The site on this CopG family transcriptional regulator poses a mixed chemical problem. Its helices combine hydrophobic side chains with glycines that leave the backbone exposed, while the neighbouring strands offer polar and charged groups. A nanobody has to suit both surfaces at once. All structures and binding outcomes here were computed, and none was checked by experiment.

Target: MNRKIGIVGIIVAERNKNAPLVNQILSEHAEIILARMGIPQKETDTGFISLFVEGNTDRIGSLTGKLGMIKGVTVKSLLISEKEKK

Starting nanobody: QVQLQESGGGLEQPGGSLRLSCATSGVDFRESQIGWYRQAPGKQRELVATFPTGDEKLYADFVEGRFTISRDNAKNTVYLQMNGLRPEDTAVYYCHALSRDPRTGLFIDYWGQGTQVTVSS

Predicted structure:
Amino acid sequence: MNRKIGIVGIIVAERNKNAPLVNQILSEHAEIILARMGIPQKETDTGFISLFVEGNTDRIGSLTGKLGMIKGVTVKSLLISEKEKK
Amino acid sequence: QVQLQESGGGLEQPGGSLRLSCATSGVDFRESQIGWYRQAPGKQRELVATFPTGDEKLYADFVEGRFTISRDNAKNTVYLQMNGLRPEDTAVYYCHALSRDPRTGLFIDYWGQGTQVTVSS
Repeated sequence: MNRKIGIVGIIVAERNKNAPLVNQILSEHAEIILARMGIPQKETDTGFISLFVEGNTDRIGSLTGKLGMIKGVTVKSLLISEKEKK
Repeated sequence: QVQLQESGGGLEQPGGSLRLSCATSGVDFRESQIGWYRQAPGKQRELVATFPTGDEKLYADFVEGRFTISRDNAKNTVYLQMNGLRPEDTAVYYCHALSRDPRTGLFIDYWGQGTQVTVSS
């Protein structure tokens, strides 16, 4: 009922500083993460992470909220409601 | 000291409207995720609406466009406009803030005392 599926895009500035906490938050939300792709940009110490997510809307909100509170981390999502039947 | 004070609950008829308010103090309002959860008797607390990051809005599926979350940064207040109320919306509605403690770096959840919304059948 209260479920979403979609994509979460994450830009991690100051990657060496921020990556540990970013990775901890991702690990804590593993149950909603279907797939993860990361692309480092070493010249600017920046990381790009794309997630495919499916799960409880509350948990997706927690994930994006915690990530977005880290200075230097930008989060955007594209989510749709996942309905079992119509 | 963090305080989240809900108001605006009450008894309504199906199809009616209520506007909930959450006045906040002691949180970094602009840097916190603030929103609304609800809990009906015998059920788990569930998200209704929140601002997950920045100005983005996130709604539970059951809202179906009937509720609108908004905020007034000057008053450190978050609102939930509830239209098209149904008996299934009967619950205690809680204001919730997720903040990062700048001293420890820990994420902390804060909850209000709740306001009862009752929609007669």

Numbering runs sequentially along each chain, without an antibody scheme. Target residues are labelled as such, and all others belong to the binder. Each mutant was built on and compared with the template, the best design at that point.

## Mutant 1: E56N, S99F

E56 in CDR2 lay against target K76, and S99 in CDR3 grazed target M69. Together, E56N and S99F pushed predicted binding sharply downward. No reliable complex emerged, so the lost charge and the added bulk could not be told apart as causes.

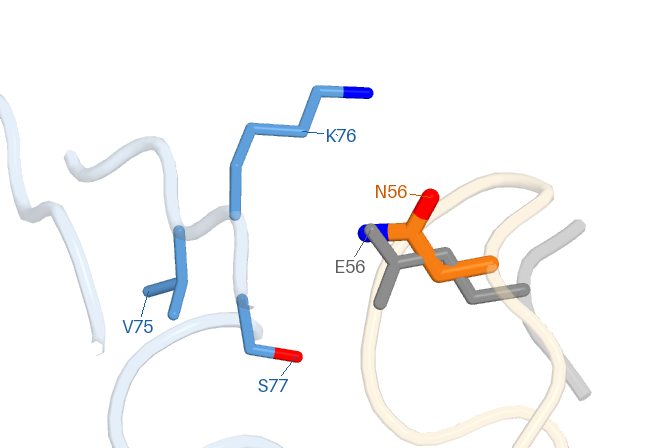
E56N near target V75, K76 and S77, with the old side chain gray, the new one orange and target residues blue. Only one of the repeated predictions is pictured each time, with dashes for its possible hydrogen bonds; the text goes by what most predictions agree on, which may be fewer bonds.

## Mutant 2: Q33K, L98F, F107H

Q33 in CDR1 hydrogen-bonded to the backbone of target G61. In CDR3, L98 and F107 shared target K66 and M69, and F107 also covered target L21 and I25. With Q33K, L98F and F107H applied, predicted binding fell steeply. The pose became uncertain. A new charge, crowding or a more polar ring could each have been responsible.

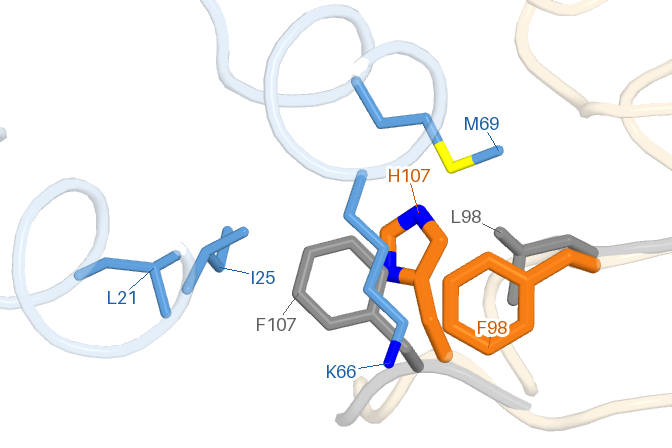
F107H and L98F overlaid on the template's pose, with target L21, I25, K66 and M69.

## Mutant 3: R100F

R100 in CDR3 rested on target M69. Against the template, R100F was predicted to leave binding about unchanged. The ring kept that contact and reached target L21, but the extra packing brought no evident benefit.

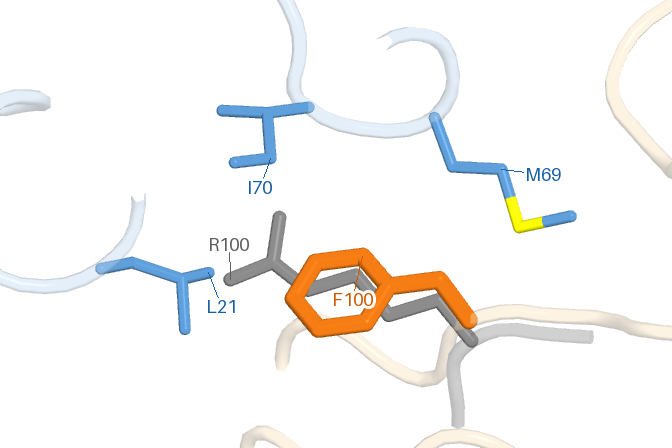
R100F beside target L21, M69 and I70.

## Mutant 4: D55G, R100M

D55 in CDR2 had no steady partner, while R100 leaned on target M69. D55G with R100M drove predicted binding strongly upward, and this mutant became the template.

M100 stayed on target M69, and G55 formed a backbone-to-backbone hydrogen bond with target V75. Nearby, T53 gained a hydrogen bond to the backbone of target G65 and packed against target G68 and M69. Glycine's flexibility plausibly let CDR2 settle against the strand, although neither substitution was tested alone.

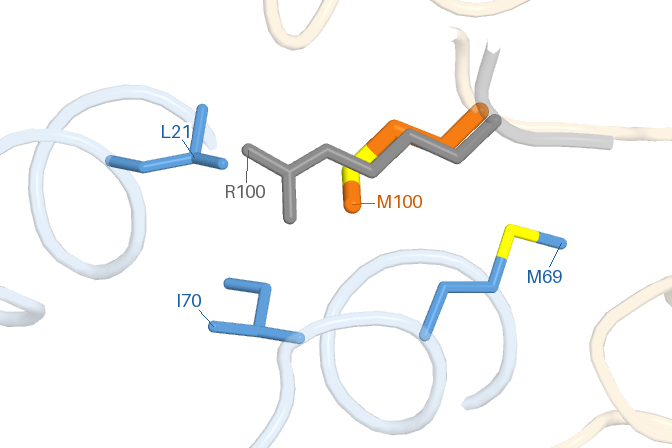
R100M beside target L21, M69 and I70.

## Mutant 5: E56L, M100I, F107W

E56 now hydrogen-bonded through its backbone to target S77, and both bonded to the backbone of target L79 and packed against that residue. M100 touched target M69, as did F107, which also met target I25 and K66. Once E56L, M100I and F107W were applied, expected binding dropped severely. The model found no dependable pose. Leucine cannot make glutamate's side-chain hydrogen bonds, but branching at 100 or a larger ring at 107 might also have interfered.

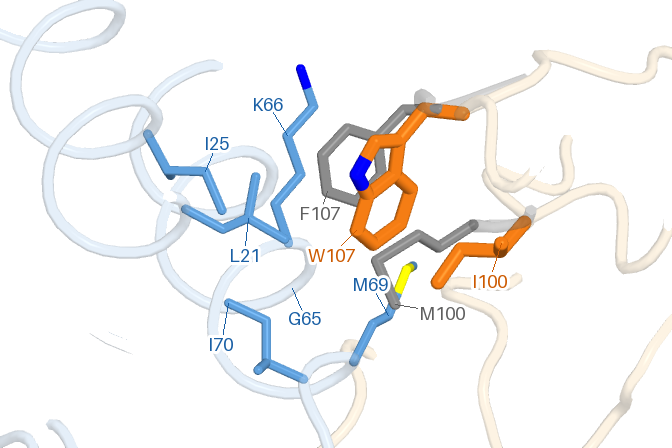
F107W and M100I overlaid on the template's pose, with target L21, I25, G65, K66, M69 and I70.

## Mutant 6: S99T

S99 only brushed target M69. S99T was predicted to leave the nanobody about as good a binder as the template. Threonine made the same marginal contact, suggesting that its extra methyl had little to do.

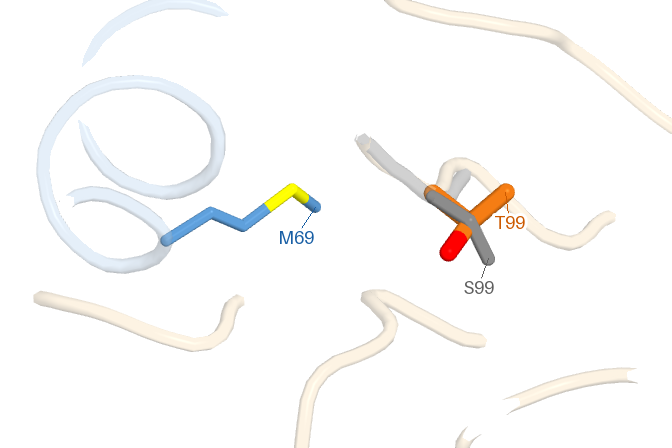
S99T near target M69.

## Mutant 7: S99T, M100F

S99 skimmed target M69, and M100 packed against it. S99T with M100F moved predicted binding essentially nowhere, and the template stayed. T99 remained peripheral, while F100 added target L21, again without a clear return.

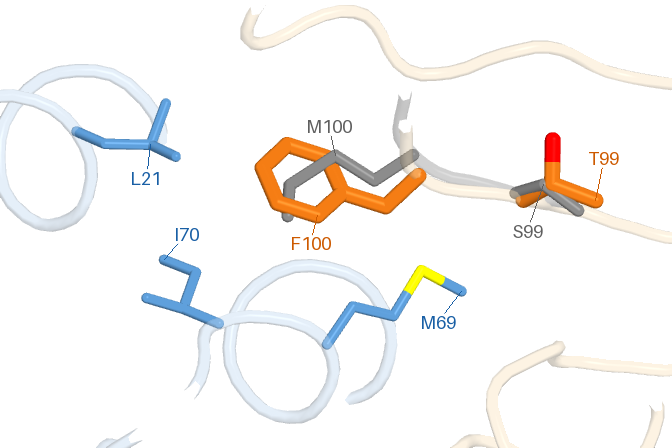
M100F and S99T beside target L21, M69 and I70.

## Mutant 8: P52T

P52 in CDR2 lightly touched target G61, T64 and G65. When P52T was applied, predicted binding went far down. No trustworthy pose remained. Such faint contacts hardly explained the loss, so proline's rigid ring may have been shaping the loop.

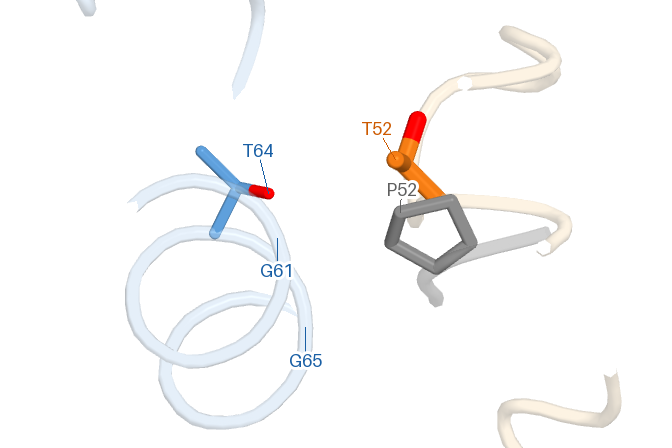
P52T facing target G61, T64 and G65.

## Mutant 9: I108P

I108 in CDR3 made no lasting contact with the target. Against the template, I108P was predicted to give a better binder, and it was carried forward. P108 also stayed clear of the target, but M100 gained packing on target I70. Proline may have acted indirectly, by restraining CDR3 next to F107.

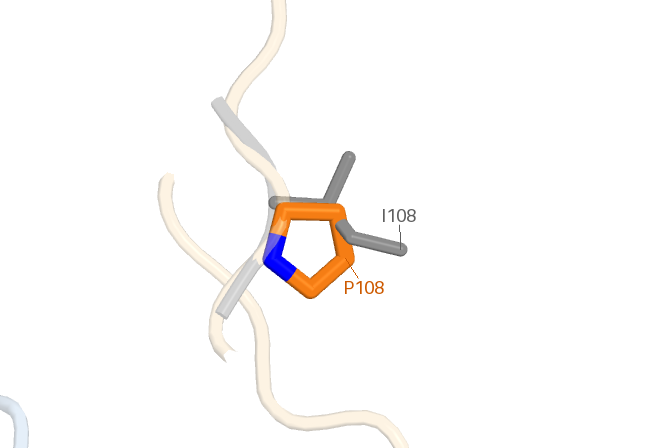
I108P, with no target residue close enough to draw.

## Mutant 10: S32W, M100I

S32 in CDR1 grazed target M69, while M100 lay on target M69 and I70. S32W and M100I sent predicted binding steeply downward. The complex could not be placed with confidence. Tryptophan may have been too large, though isoleucine at 100 had also appeared in mutant 5 and remained a suspect.

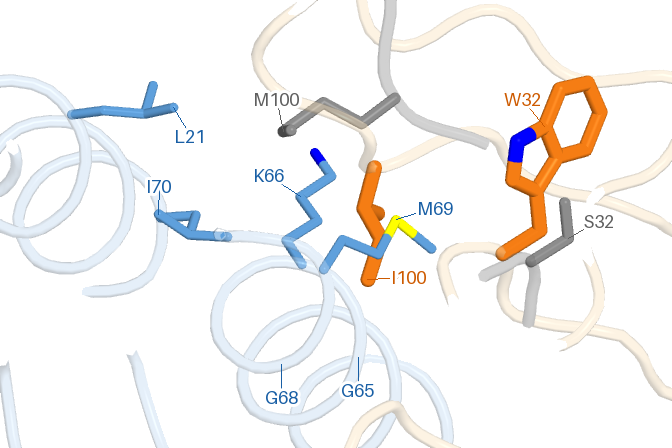
M100I and S32W overlaid on the template's pose, with target L21, G65, K66, G68, M69 and I70.

## Mutant 11: S32L, G55Y, L98N

S32 sat at the edge of target M69, G55 paired with the backbone of target V75, and L98 packed against target K66 and M69. With S32L, G55Y and L98N in place, computed binding fell heavily. No convincing pose was found. Added bulk at 32, lost flexibility at 55 and polarity at 98 were all possible causes.

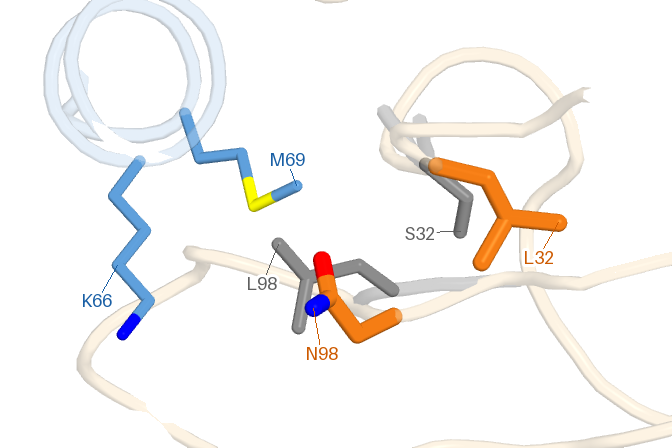
L98N and S32L overlaid on the template's pose, with target K66 and M69.

## Mutant 12: E31Q, T53L, L98V

E31 in CDR1 brushed target M69. T53 hydrogen-bonded to the backbone of target G65 and M69 and packed on target G68 and M69, while L98 touched target K66 and M69. E31Q, T53L and L98V were predicted to make a poorer binder than the template.

Q31 remained marginal. L53 kept the packing but lost the hydrogen bonds, and the shorter V98 no longer reached target K66. These losses probably outweighed a new backbone bond between G54 and target T64.

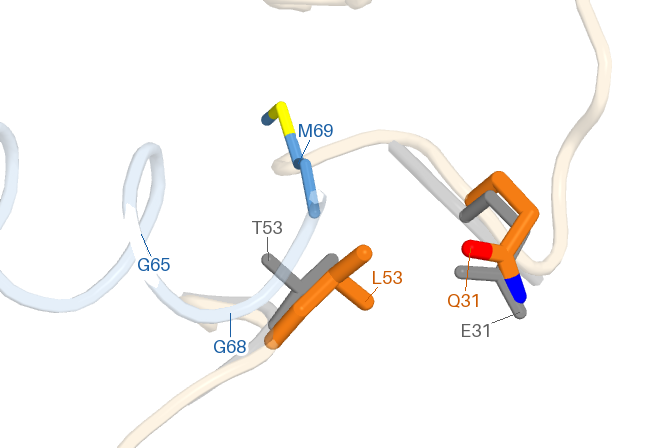
T53L and E31Q near target G65, G68 and M69.

## Mutant 13: S99T, M100F, G105N

S99 skimmed target M69, M100 packed on target M69 and I70, and G105 in CDR3 grazed target L21. S99T, M100F and G105N together pushed predicted binding upward, making this the template.

T99 stayed marginal, F100 traded target I70 for target L21, and N105 also packed against target L21. Since the first two substitutions had been neutral in mutant 7, G105N was the likeliest contributor. That comparison predated I108P, however, so a joint effect remained possible.

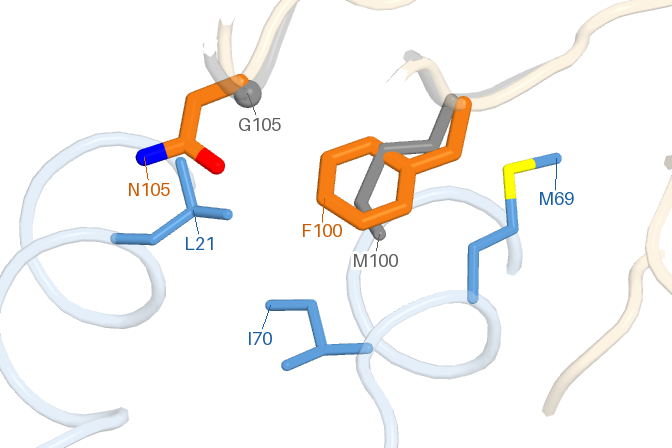
M100F and G105N beside target L21, M69 and I70.

## Mutant 14: S32P, F107L

S32 lightly met target M69, and F107 spanned target L21, I25, K66 and M69. When S32P and F107L were applied, expected binding declined drastically. The pose was no longer well defined. Proline may have distorted CDR1, or leucine may have covered too little of the patch.

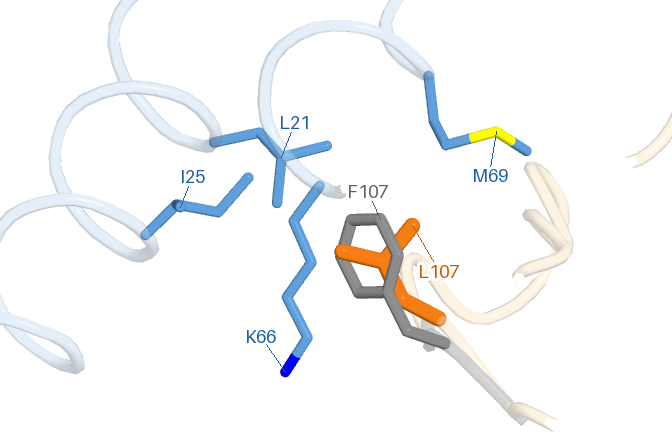
F107L facing target L21, I25, K66 and M69.

## Mutant 15: E56F

E56 hydrogen-bonded to target S77 and L79 and packed against the latter. Against the template, E56F was predicted to leave a weaker binder. F56 merely grazed target S77, and L58 lost its packing on target I60. A ring unable to hydrogen-bond probably loosened CDR2 from the strand.

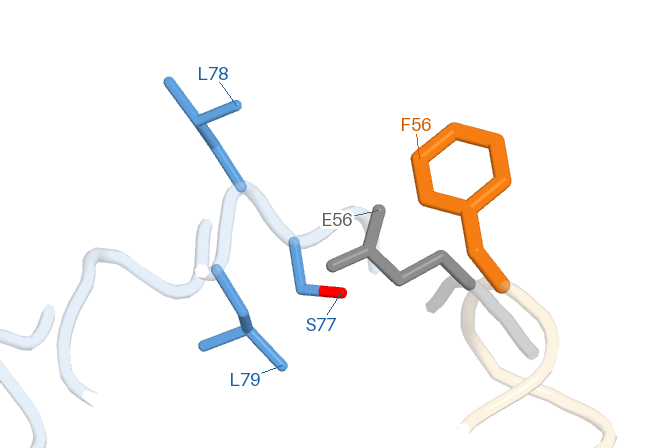
E56F beside target S77, L78 and L79.

## Mutant 16: Q33W

Q33 donated a hydrogen bond to the backbone of target G61. Q33W pushed modelled binding far downward. No credible pose survived, probably because the bulky indole could not fit where the slender amide had approached the helix.

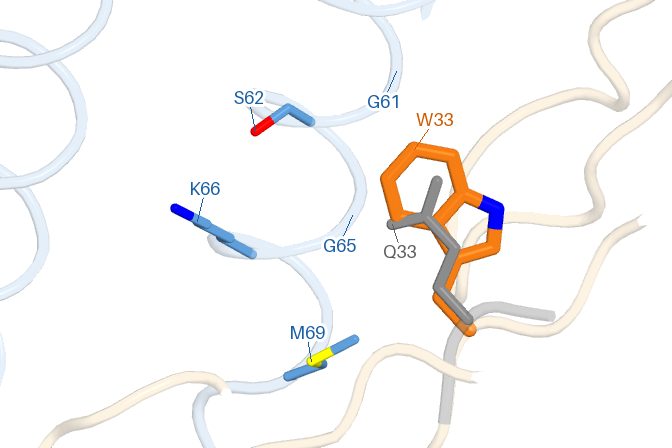
Q33W near target G61, S62, G65, K66 and M69.

## The resulting design

Mutant 13 was the best overall, differing from the start by D55G, S99T, R100F, G105N and I108P. It had a confidently modelled interface and was predicted to bind far better than the starting nanobody.

Final nanobody: QVQLQESGGGLEQPGGSLRLSCATSGVDFRESQIGWYRQAPGKQRELVATFPTGGEKLYADFVEGRFTISRDNAKNTVYLQMNGLRPEDTAVYYCHALTFDPRTNLFPDYWGQGTQVTVSS

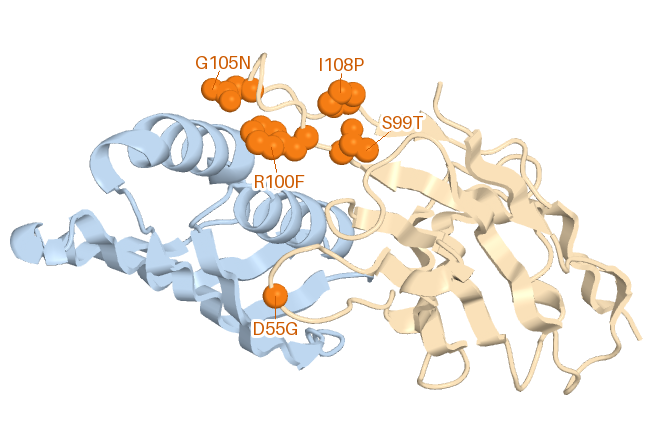
The final complex, with the target pale blue, the binder pale orange and side chains that differ from the start as orange spheres.

## What the predictions favored

The predictions favored nonpolar cover over target L21, I25, K66 and M69, supplied by L98, F107 and methionine or phenylalanine at 100. N105 added packing on target L21, and P108 appeared to help from outside the interface.

Along the exposed backbone, they favored precise hydrogen bonding: the Q33 amide to target G61, the T53 hydroxyl to target G65 and M69, flexible G55 against target V75, and E56 along target S77 and L79. P52 seemed to support this arrangement.

Other anchors were never varied. Y37, L47 and L58 covered target T57, D58 and I60 between them. Y59 bonded to target K4, and D61 formed a salt bridge with that lysine and hydrogen bonds to target N2, R3 and S81.

The clearest things to avoid were large aromatics at 33 or 56 and loss of proline at 52. Replacing S32, T53, L98 or F107, or placing isoleucine at 100, also accompanied poorer predictions, but only in combinations that left the individual causes unresolved.